Tuning a nanobody against the arsenate-mycothiol transferase ArsC1

The target, ArsC1: MPDRAPHVVFVCARNGGKSQLAAALMRHDGGGAVAVSSAGTDPGTDLNALAVASLAELGIDVGDERPKPLTDDMVRAADLVVVLGAEAHVDGDRGVVVETWFTDEPSERGIDGMERMRLVRDDIRARVGELRGRLGGAA

The starting nanobody, numbered sequentially rather than by an antibody scheme: QLQLVESGGGLVQAGGSLRLSCTASGSIYYMGWFRQGPGKEREFVAVIEVESGNTYYVDSVKGRFTISRDNAKNTLYLQMNSLKSEDTAVYYCAAATESDSDESYWGKGTRVTVSS

Predicted structure:
Amino acid sequence: MPDRAPHVVFVCARNGGKSQLAAALMRHDGGGAVAVSSAGTDPGTDLNALAVASLAELGIDVGDERPKPLTDDMVRAADLVVVLGAEAHVDGDRGVVVETWFTDEPSERGIDGMERMRLVRDDIRARVGELRGRLGGAA
Amino acid sequence: QLQLVESGGGLVQAGGSLRLSCTASGSIYYMGWFRQGPGKEREFVAVIEVESGNTYYVDSVKGRFTISRDNAKNTLYLQMNSLKSEDTAVYYCAAATESDSDESYWGKGTRVTVSS
Repeated sequence: MPDRAPHVVFVCARNGGKSQLAAALMRHDGGGAVAVSSAGTDPGTDLNALAVASLAELGIDVGDERPKPLTDDMVRAADLVVVLGAEAHVDGDRGVVVETWFTDEPSERGIDGMERMRLVRDDIRARVGELRGRLGGAA
Repeated sequence: QLQLVESGGGLVQAGGSLRLSCTASGSIYYMGWFRQGPGKEREFVAVIEVESGNTYYVDSVKGRFTISRDNAKNTLYLQMNSLKSEDTAVYYCAAATESDSDESYWGKGTRVTVSS
């Protein structure tokens, strides 16, 4: 049996929206079964307020999270790096498994605001659920 | 460069009311209020979408707080009624200029103290 939880790092460009959503949802829904962190390849200054609001609708708190850069230590410690979207890149030949998720972007069909953010959140939640199943089933 | 200026904080007795304001210097897609109490993490309070006018609140303030916006003045308001000691916090205005941005702009905050 493995001695520790698998460690997943969610990465987007700014680390204020999509990667924060993914990490919060994995942490909340997984109940500690997966060690989770998030980072940005070009981190912003603060979180996306609608992303935080959308999690609050589900009773999910982001805690003291702030955007932060993806570091070599984070990559080295990770069992899996998940890149969300097309704007961030993590080199897969660094000895870590990298997945890329091309998540839904409702603004491309004219959906904005909290409606957009809920759709983005829900898409990510479904993908997080699938990933949790793979990590648990792979054991 | 978006600037957010909060005002309206102060000392108030429990059961009282305050109105916070936040003026934005540019185009806004959404605006909202967050707060951080002593020794606590920052928490969501309320948000309003500029185009739709839709509002969303954390459960602990529903029925007591009302978020609204004056489009002509580019100003966000938070009407806080029936204040409780647990509402004591620094209140921050937050805003975004684009719907798909992963970042928001935040003001410096305005302090609200609710005494028993």

In the starting model, the nanobody's framework residues F34, F44 and V47 covered a nonpolar helix face made of target A49, L50, V52, A53 and A56. Binder Y29, E49 and Y56 met a second patch around target G113 and M114, while the third binding loop, CDR3, lay among polar target residues including R14, N48 and D112. All structures and binding outcomes here were predicted by computer, not measured.

The first candidate combined Y29->H in CDR1 with D102->Y in CDR3, and its predicted affinity was lower than the start's. Y29 had hydrogen-bonded to the backbone of target G113, and D102 had rested against target R14. Removing an acid beside that arginine may have hurt, but the candidate could not be placed reliably.

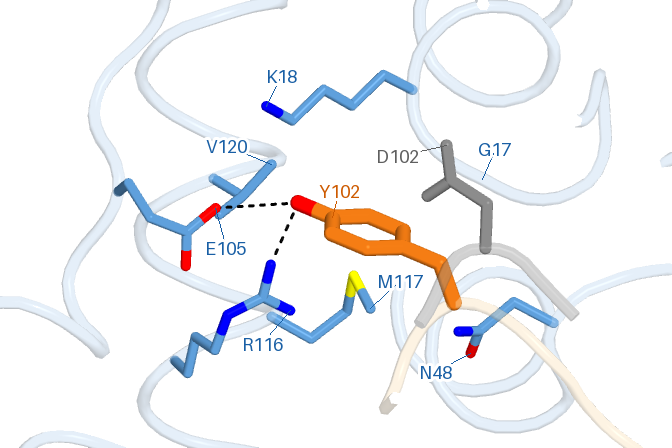
D102->Y, with the old side chain in gray, the new one in orange and target residues including G17, N48 and R116 in blue. These views use one predicted model apiece and draw its polar contacts as dashes; the discussion ignores those that don't recur across predictions.

With D102->H and E103->W, predicted binding was sharply reduced. Both acids had contacted target R14, E103 through a salt bridge that tryptophan cannot form. Lost charge pairing was a plausible cause, although the new binding geometry was uncertain.

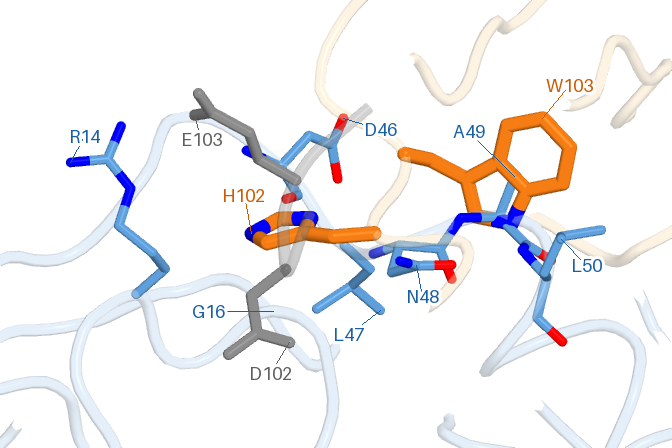
D102->H and E103->W laid onto the earlier pose, near target R14, D46 and N48.

Y29->R with E103->D left predicted binding essentially unchanged, so the start remained the current lead. The shorter D103 kept the salt bridge to target R14. R29 traded target G113 for a salt bridge with target D112, while binder Y30 shifted from target N48 and A49 to G113. These gains and losses may have cancelled.

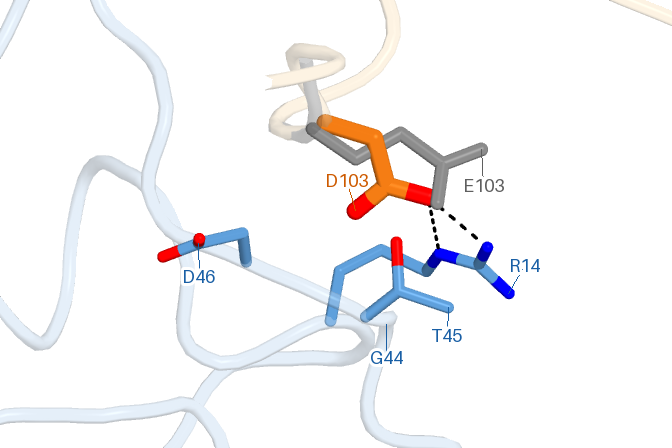
E103->D beside target R14, T45 and D46.

Pairing Y29->A with D100->R raised predicted affinity, and this candidate became the current lead. The small A29 gave up contact with target G113. Where D100 had only grazed the surface, R100 formed a salt bridge with target E105, hydrogen-bonded to S107 and lay against R116 despite their shared charge. That fuller engagement probably helped, though neither substitution was tested alone.

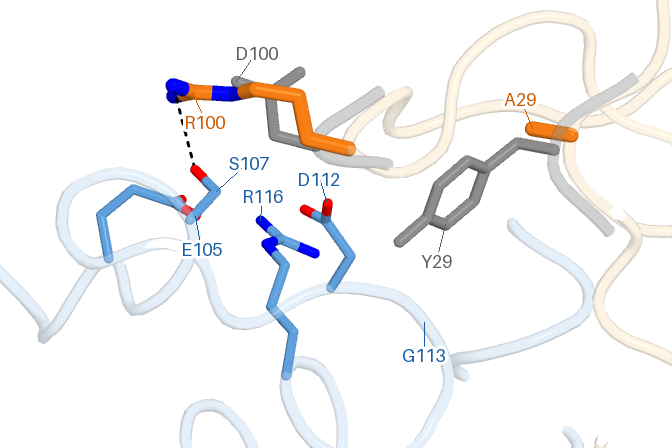
D100->R and Y29->A with target E105, S107, G113 and R116.

Next came Y56->V and S101->T, which made little difference to predicted affinity and were not kept. Just past CDR2, Y56 had leaned on target M114 and R118, whereas valine touched target E57. Position 101 bonded to target N48 through its backbone, which threonine did too.

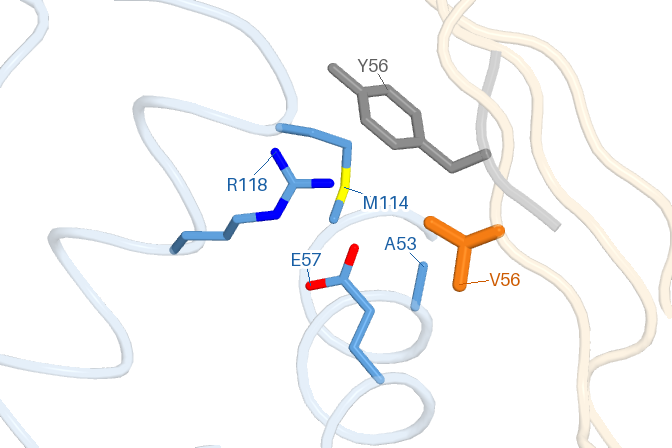
Y56->V among target A53, E57, M114 and R118.

Predicted binding was greatly improved by V47->I and V50->W, and both passed into the current lead. Like valine, I47 sat against target L50, and its extra carbon may have fitted the nonpolar helix more snugly. Target A49 gained packing from binder S104 and W106 while losing it from Y30. Neither residue at CDR2 position 50 made lasting target contact, so the contacts did not fully explain a gain this large.

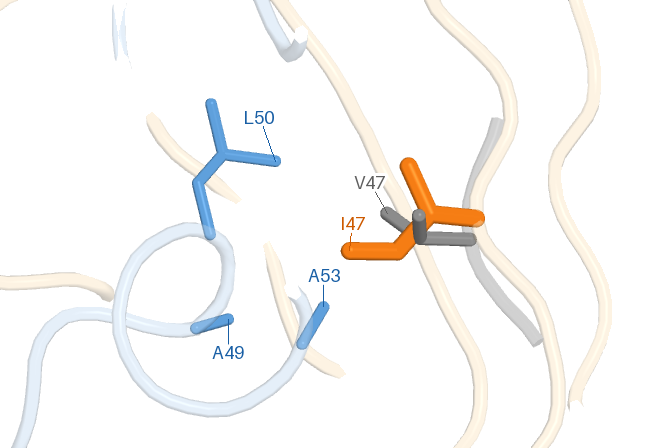
V47->I facing target A49, L50 and A53.

A candidate carrying E49->S and D102->K had much lower predicted affinity. In CDR2, E49 had hydrogen-bonded to the backbone of target M114, while D102 had touched target R14 and G17. Serine may have been too short, and lysine unwelcome beside arginine, but no dependable pose emerged to support either idea.

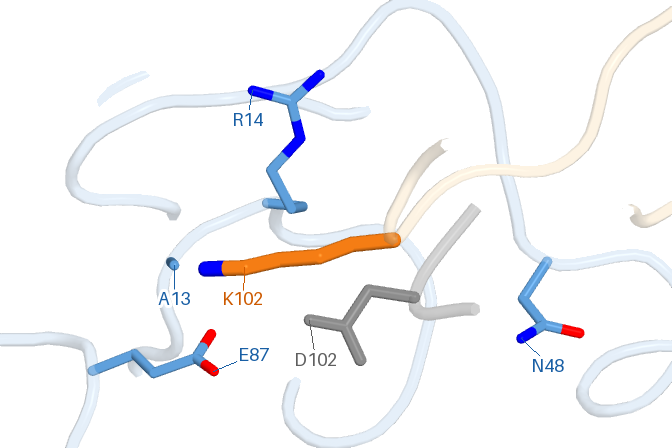
D102->K laid onto the earlier pose, near target R14, N48 and E87.

Y30->F together with R100->K was expected to reduce affinity. Lacking tyrosine's hydroxyl, F30 lost the hydrogen bond to target N48, though it stayed on L50 and reached G113. K100 kept the positive charge but lost target E105 and S107, leaving only the similarly charged R116 as a partner. Even conservative substitutions could remove specific polar contacts.

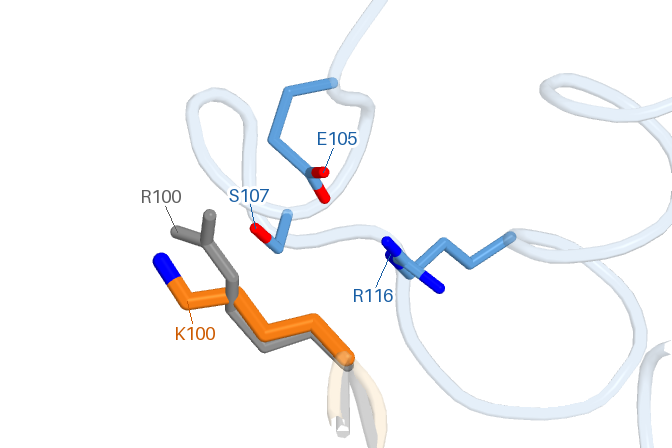
R100->K beside target E105, S107 and R116.

Predicted affinity fell steeply with S99->G and D102->N. Glycine lost serine's contact with target D112 and may have loosened CDR3. The neutral N102 left target R14 and G17 for hydrogen bonds with N48 and R116, and binder R100 lost its salt bridge to target E105. The new bonds apparently did not compensate.

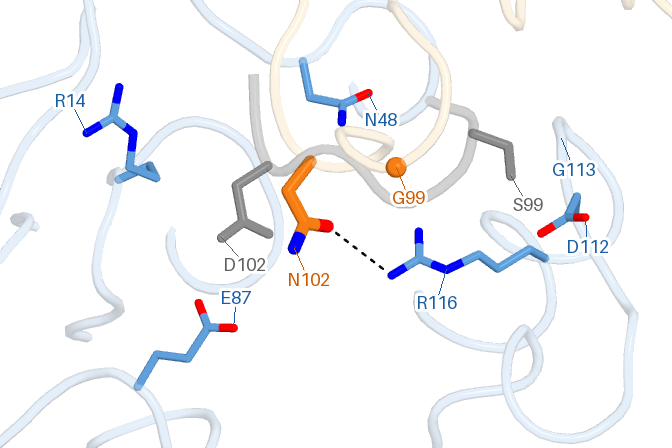
D102->N and S99->G with target R14, N48, D112 and R116.

For Y56->H with S104->A, predicted binding was strongly reduced. H56 still touched target M114 and formed a hydrogen bond to R118. In CDR3, A104 kept a backbone bond to target L47 but lost serine's packing against N48 and A49 and its hydrogen bond to the A49 backbone. A hydroxyl can satisfy exposed backbone groups at the start of a helix, making its loss a reasonable suspect.

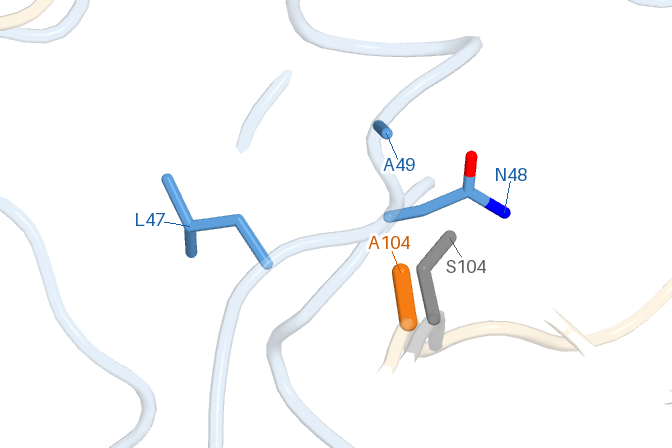
S104->A next to target L47, N48 and A49.

Combining I47->V with E103->R gave far lower predicted affinity. The first substitution trimmed the side chain on target L50. The second put a positive charge where glutamate had paired with target R14 and bonded to the T45 backbone. Repulsion was a likely factor, although the modelled complex was too uncertain to show new contacts.

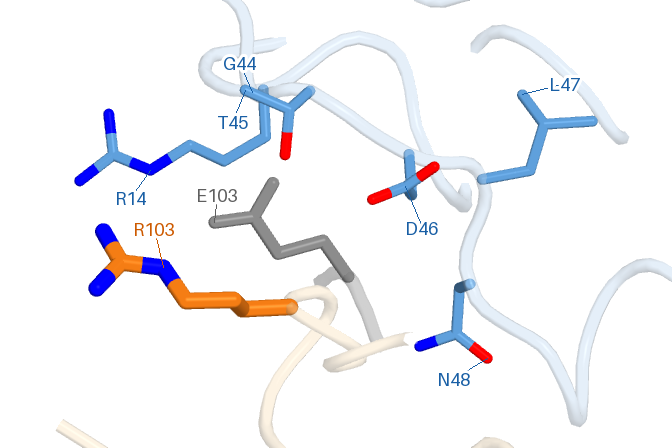
E103->R near target R14, T45 and D46.

R100->D and D102->E were expected to enhance affinity, and the pair joined the current lead. The restored D100 gave up the salt bridge and sat near the like charge of target E105, but it hydrogen-bonded to S107 and lay against R116. E102 stayed on target R14 while losing the backbone bond to G17. Acids may have suited these two arginines, though the contacts alone did not clearly account for the gain.

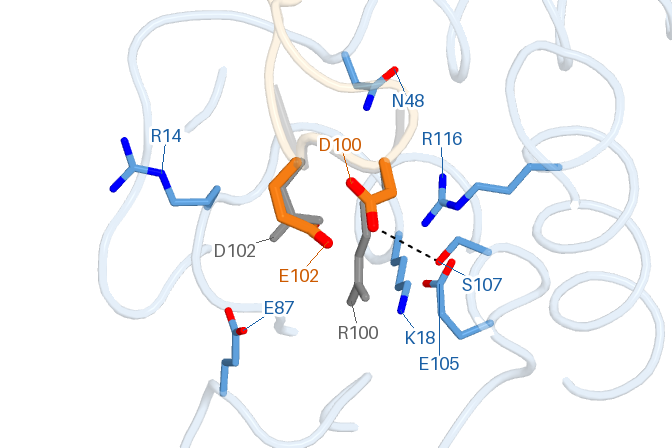
R100->D and D102->E with target R14, E105, S107 and R116.

Predicted binding dropped heavily with E49->T and A94->M. The shorter T49 touched target D112 instead of G113 and lost the bond to the M114 backbone. At the base of CDR3, M94 pressed on target A49, which alanine had only brushed. Binder R42 also lost its salt bridge to target D46, and binder F34 left target V52, suggesting that the framework had shifted.

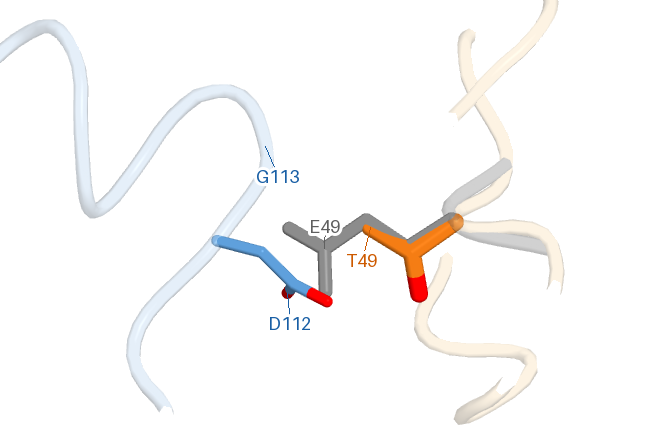
E49->T near target D112 and G113, with the old binder laid onto the new pose.

When I47->V was paired with S104->L, predicted affinity was much lower. I47 had covered target L50, and S104 had bonded to the backbone of target A49, which leucine's bulky nonpolar side chain cannot do. Without a trustworthy pose, the structural cause remained open.

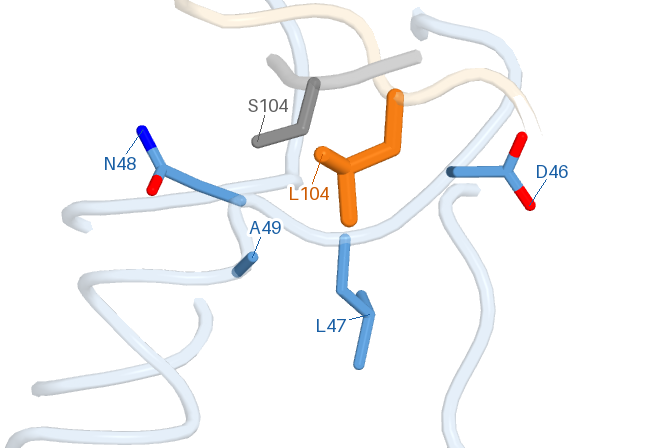
S104->L beside target L47, N48 and A49.

D100->K plus E102->D reduced predicted binding. Position 102 still contacted target R14, but K100 lost target S107 and touched only R116. Placing lysine against arginine, shortening the acid at 102, or both could have been responsible.

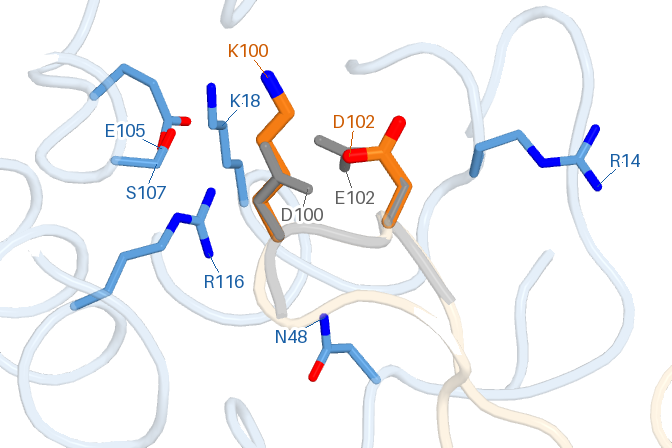
E102->D and D100->K with target R14, S107 and R116.

D100->H and S104->A were expected to reduce affinity considerably. Histidine kept only target R116, losing the hydrogen bond to S107. Alanine again lost the bond to the backbone of target A49. Both candidates containing S104->A fared badly, which strengthened the case for serine without isolating it.

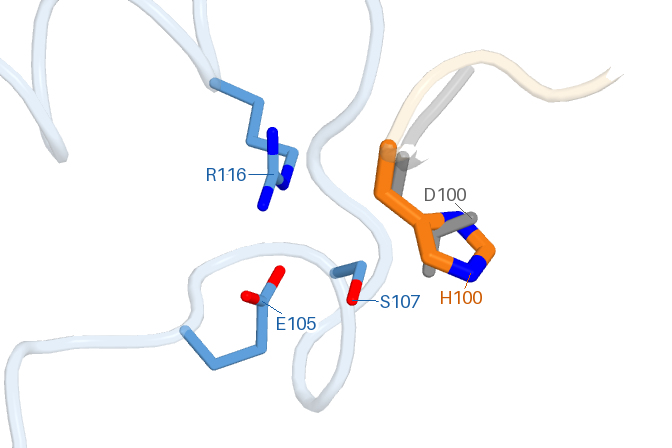
D100->H near target E105, S107 and R116.

Two tyrosines, E49->Y and S99->Y, left predicted affinity far below the current lead's. Y49 bonded to the backbone of target G113 instead of M114, and Y99 added target S107 to its contact with D112. Meanwhile, binder R42, F44 and D100 lost interactions with target D46, A56 and S107, respectively. The large rings may have displaced the rest of the interface.

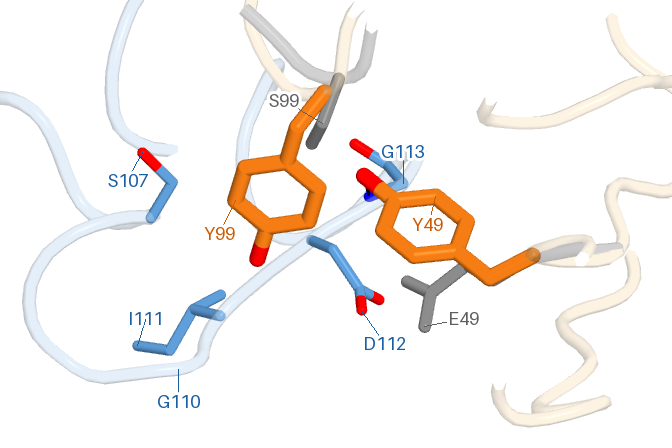
S99->Y and E49->Y near target S107, D112 and G113, with the old binder laid onto the new pose.

With D100->V and E103->Q, predicted binding was greatly reduced. Valine touched target R116 but could not hydrogen-bond to S107. Glutamine preserved the bond to the backbone of target T45 and touched G44, yet lost the R14 salt bridge. Charge seemed to matter here, since each substitution removed an acid beside a target arginine.

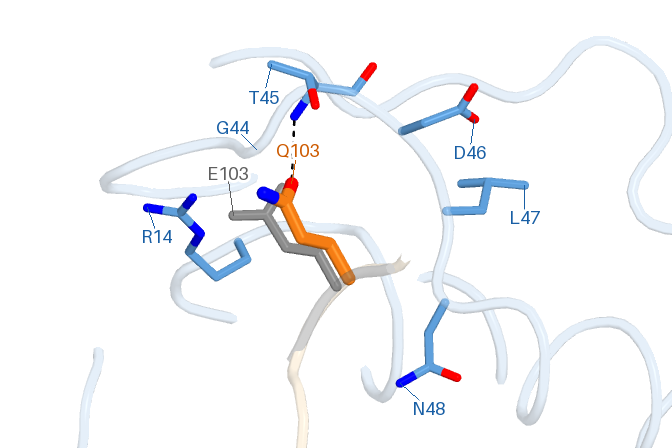
E103->Q beside target R14, G44 and T45.

The best design overall carried Y29->A, V47->I, V50->W and D102->E, with position 100 back at its original aspartate. Its interface was modelled with confidence, and its predicted affinity was much higher than the start's.

Its sequence: QLQLVESGGGLVQAGGSLRLSCTASGSIAYMGWFRQGPGKEREFVAIIEWESGNTYYVDSVKGRFTISRDNAKNTLYLQMNSLKSEDTAVYYCAAATESDSEESYWGKGTRVTVSS

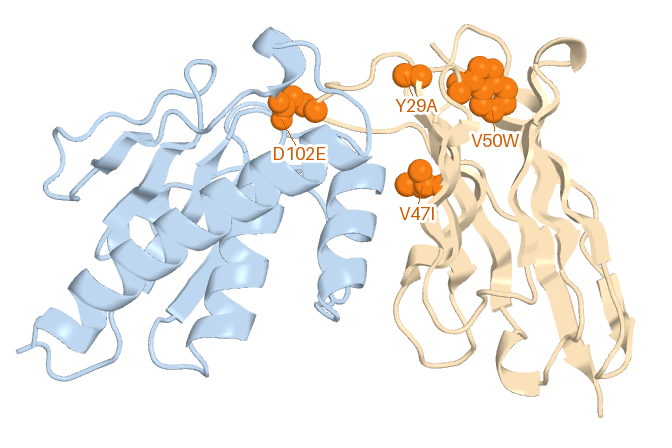
The whole final complex, with the target in pale blue, the binder in pale orange and side chains that differ from the start as orange spheres.

Because substitutions came in pairs, the preferences of single positions remained inferences. The predictions favored nonpolar cover for the target helix from A49 to A56, supplied by binder Y30, F34, F44, I47 and W106, with binder R42 pairing with target D46 nearby. W50 accompanied I47 but had no clear interface role. At the second patch, they favored binder E49 reaching the backbone of target M114, and a small serine at 99 beside target D112.

In CDR3, the predictions favored acids at 102 and 103 facing target R14, with glutamate at both in the best design. They also favored a residue at 100 that engaged target S107, as aspartate and arginine could, and serine at 104 to bond with the backbone of target A49. They argued against neutral or positive residues at 102 and 103, against removing the hydroxyl at 104, and against added bulk that gained local contacts at the expense of the framework's.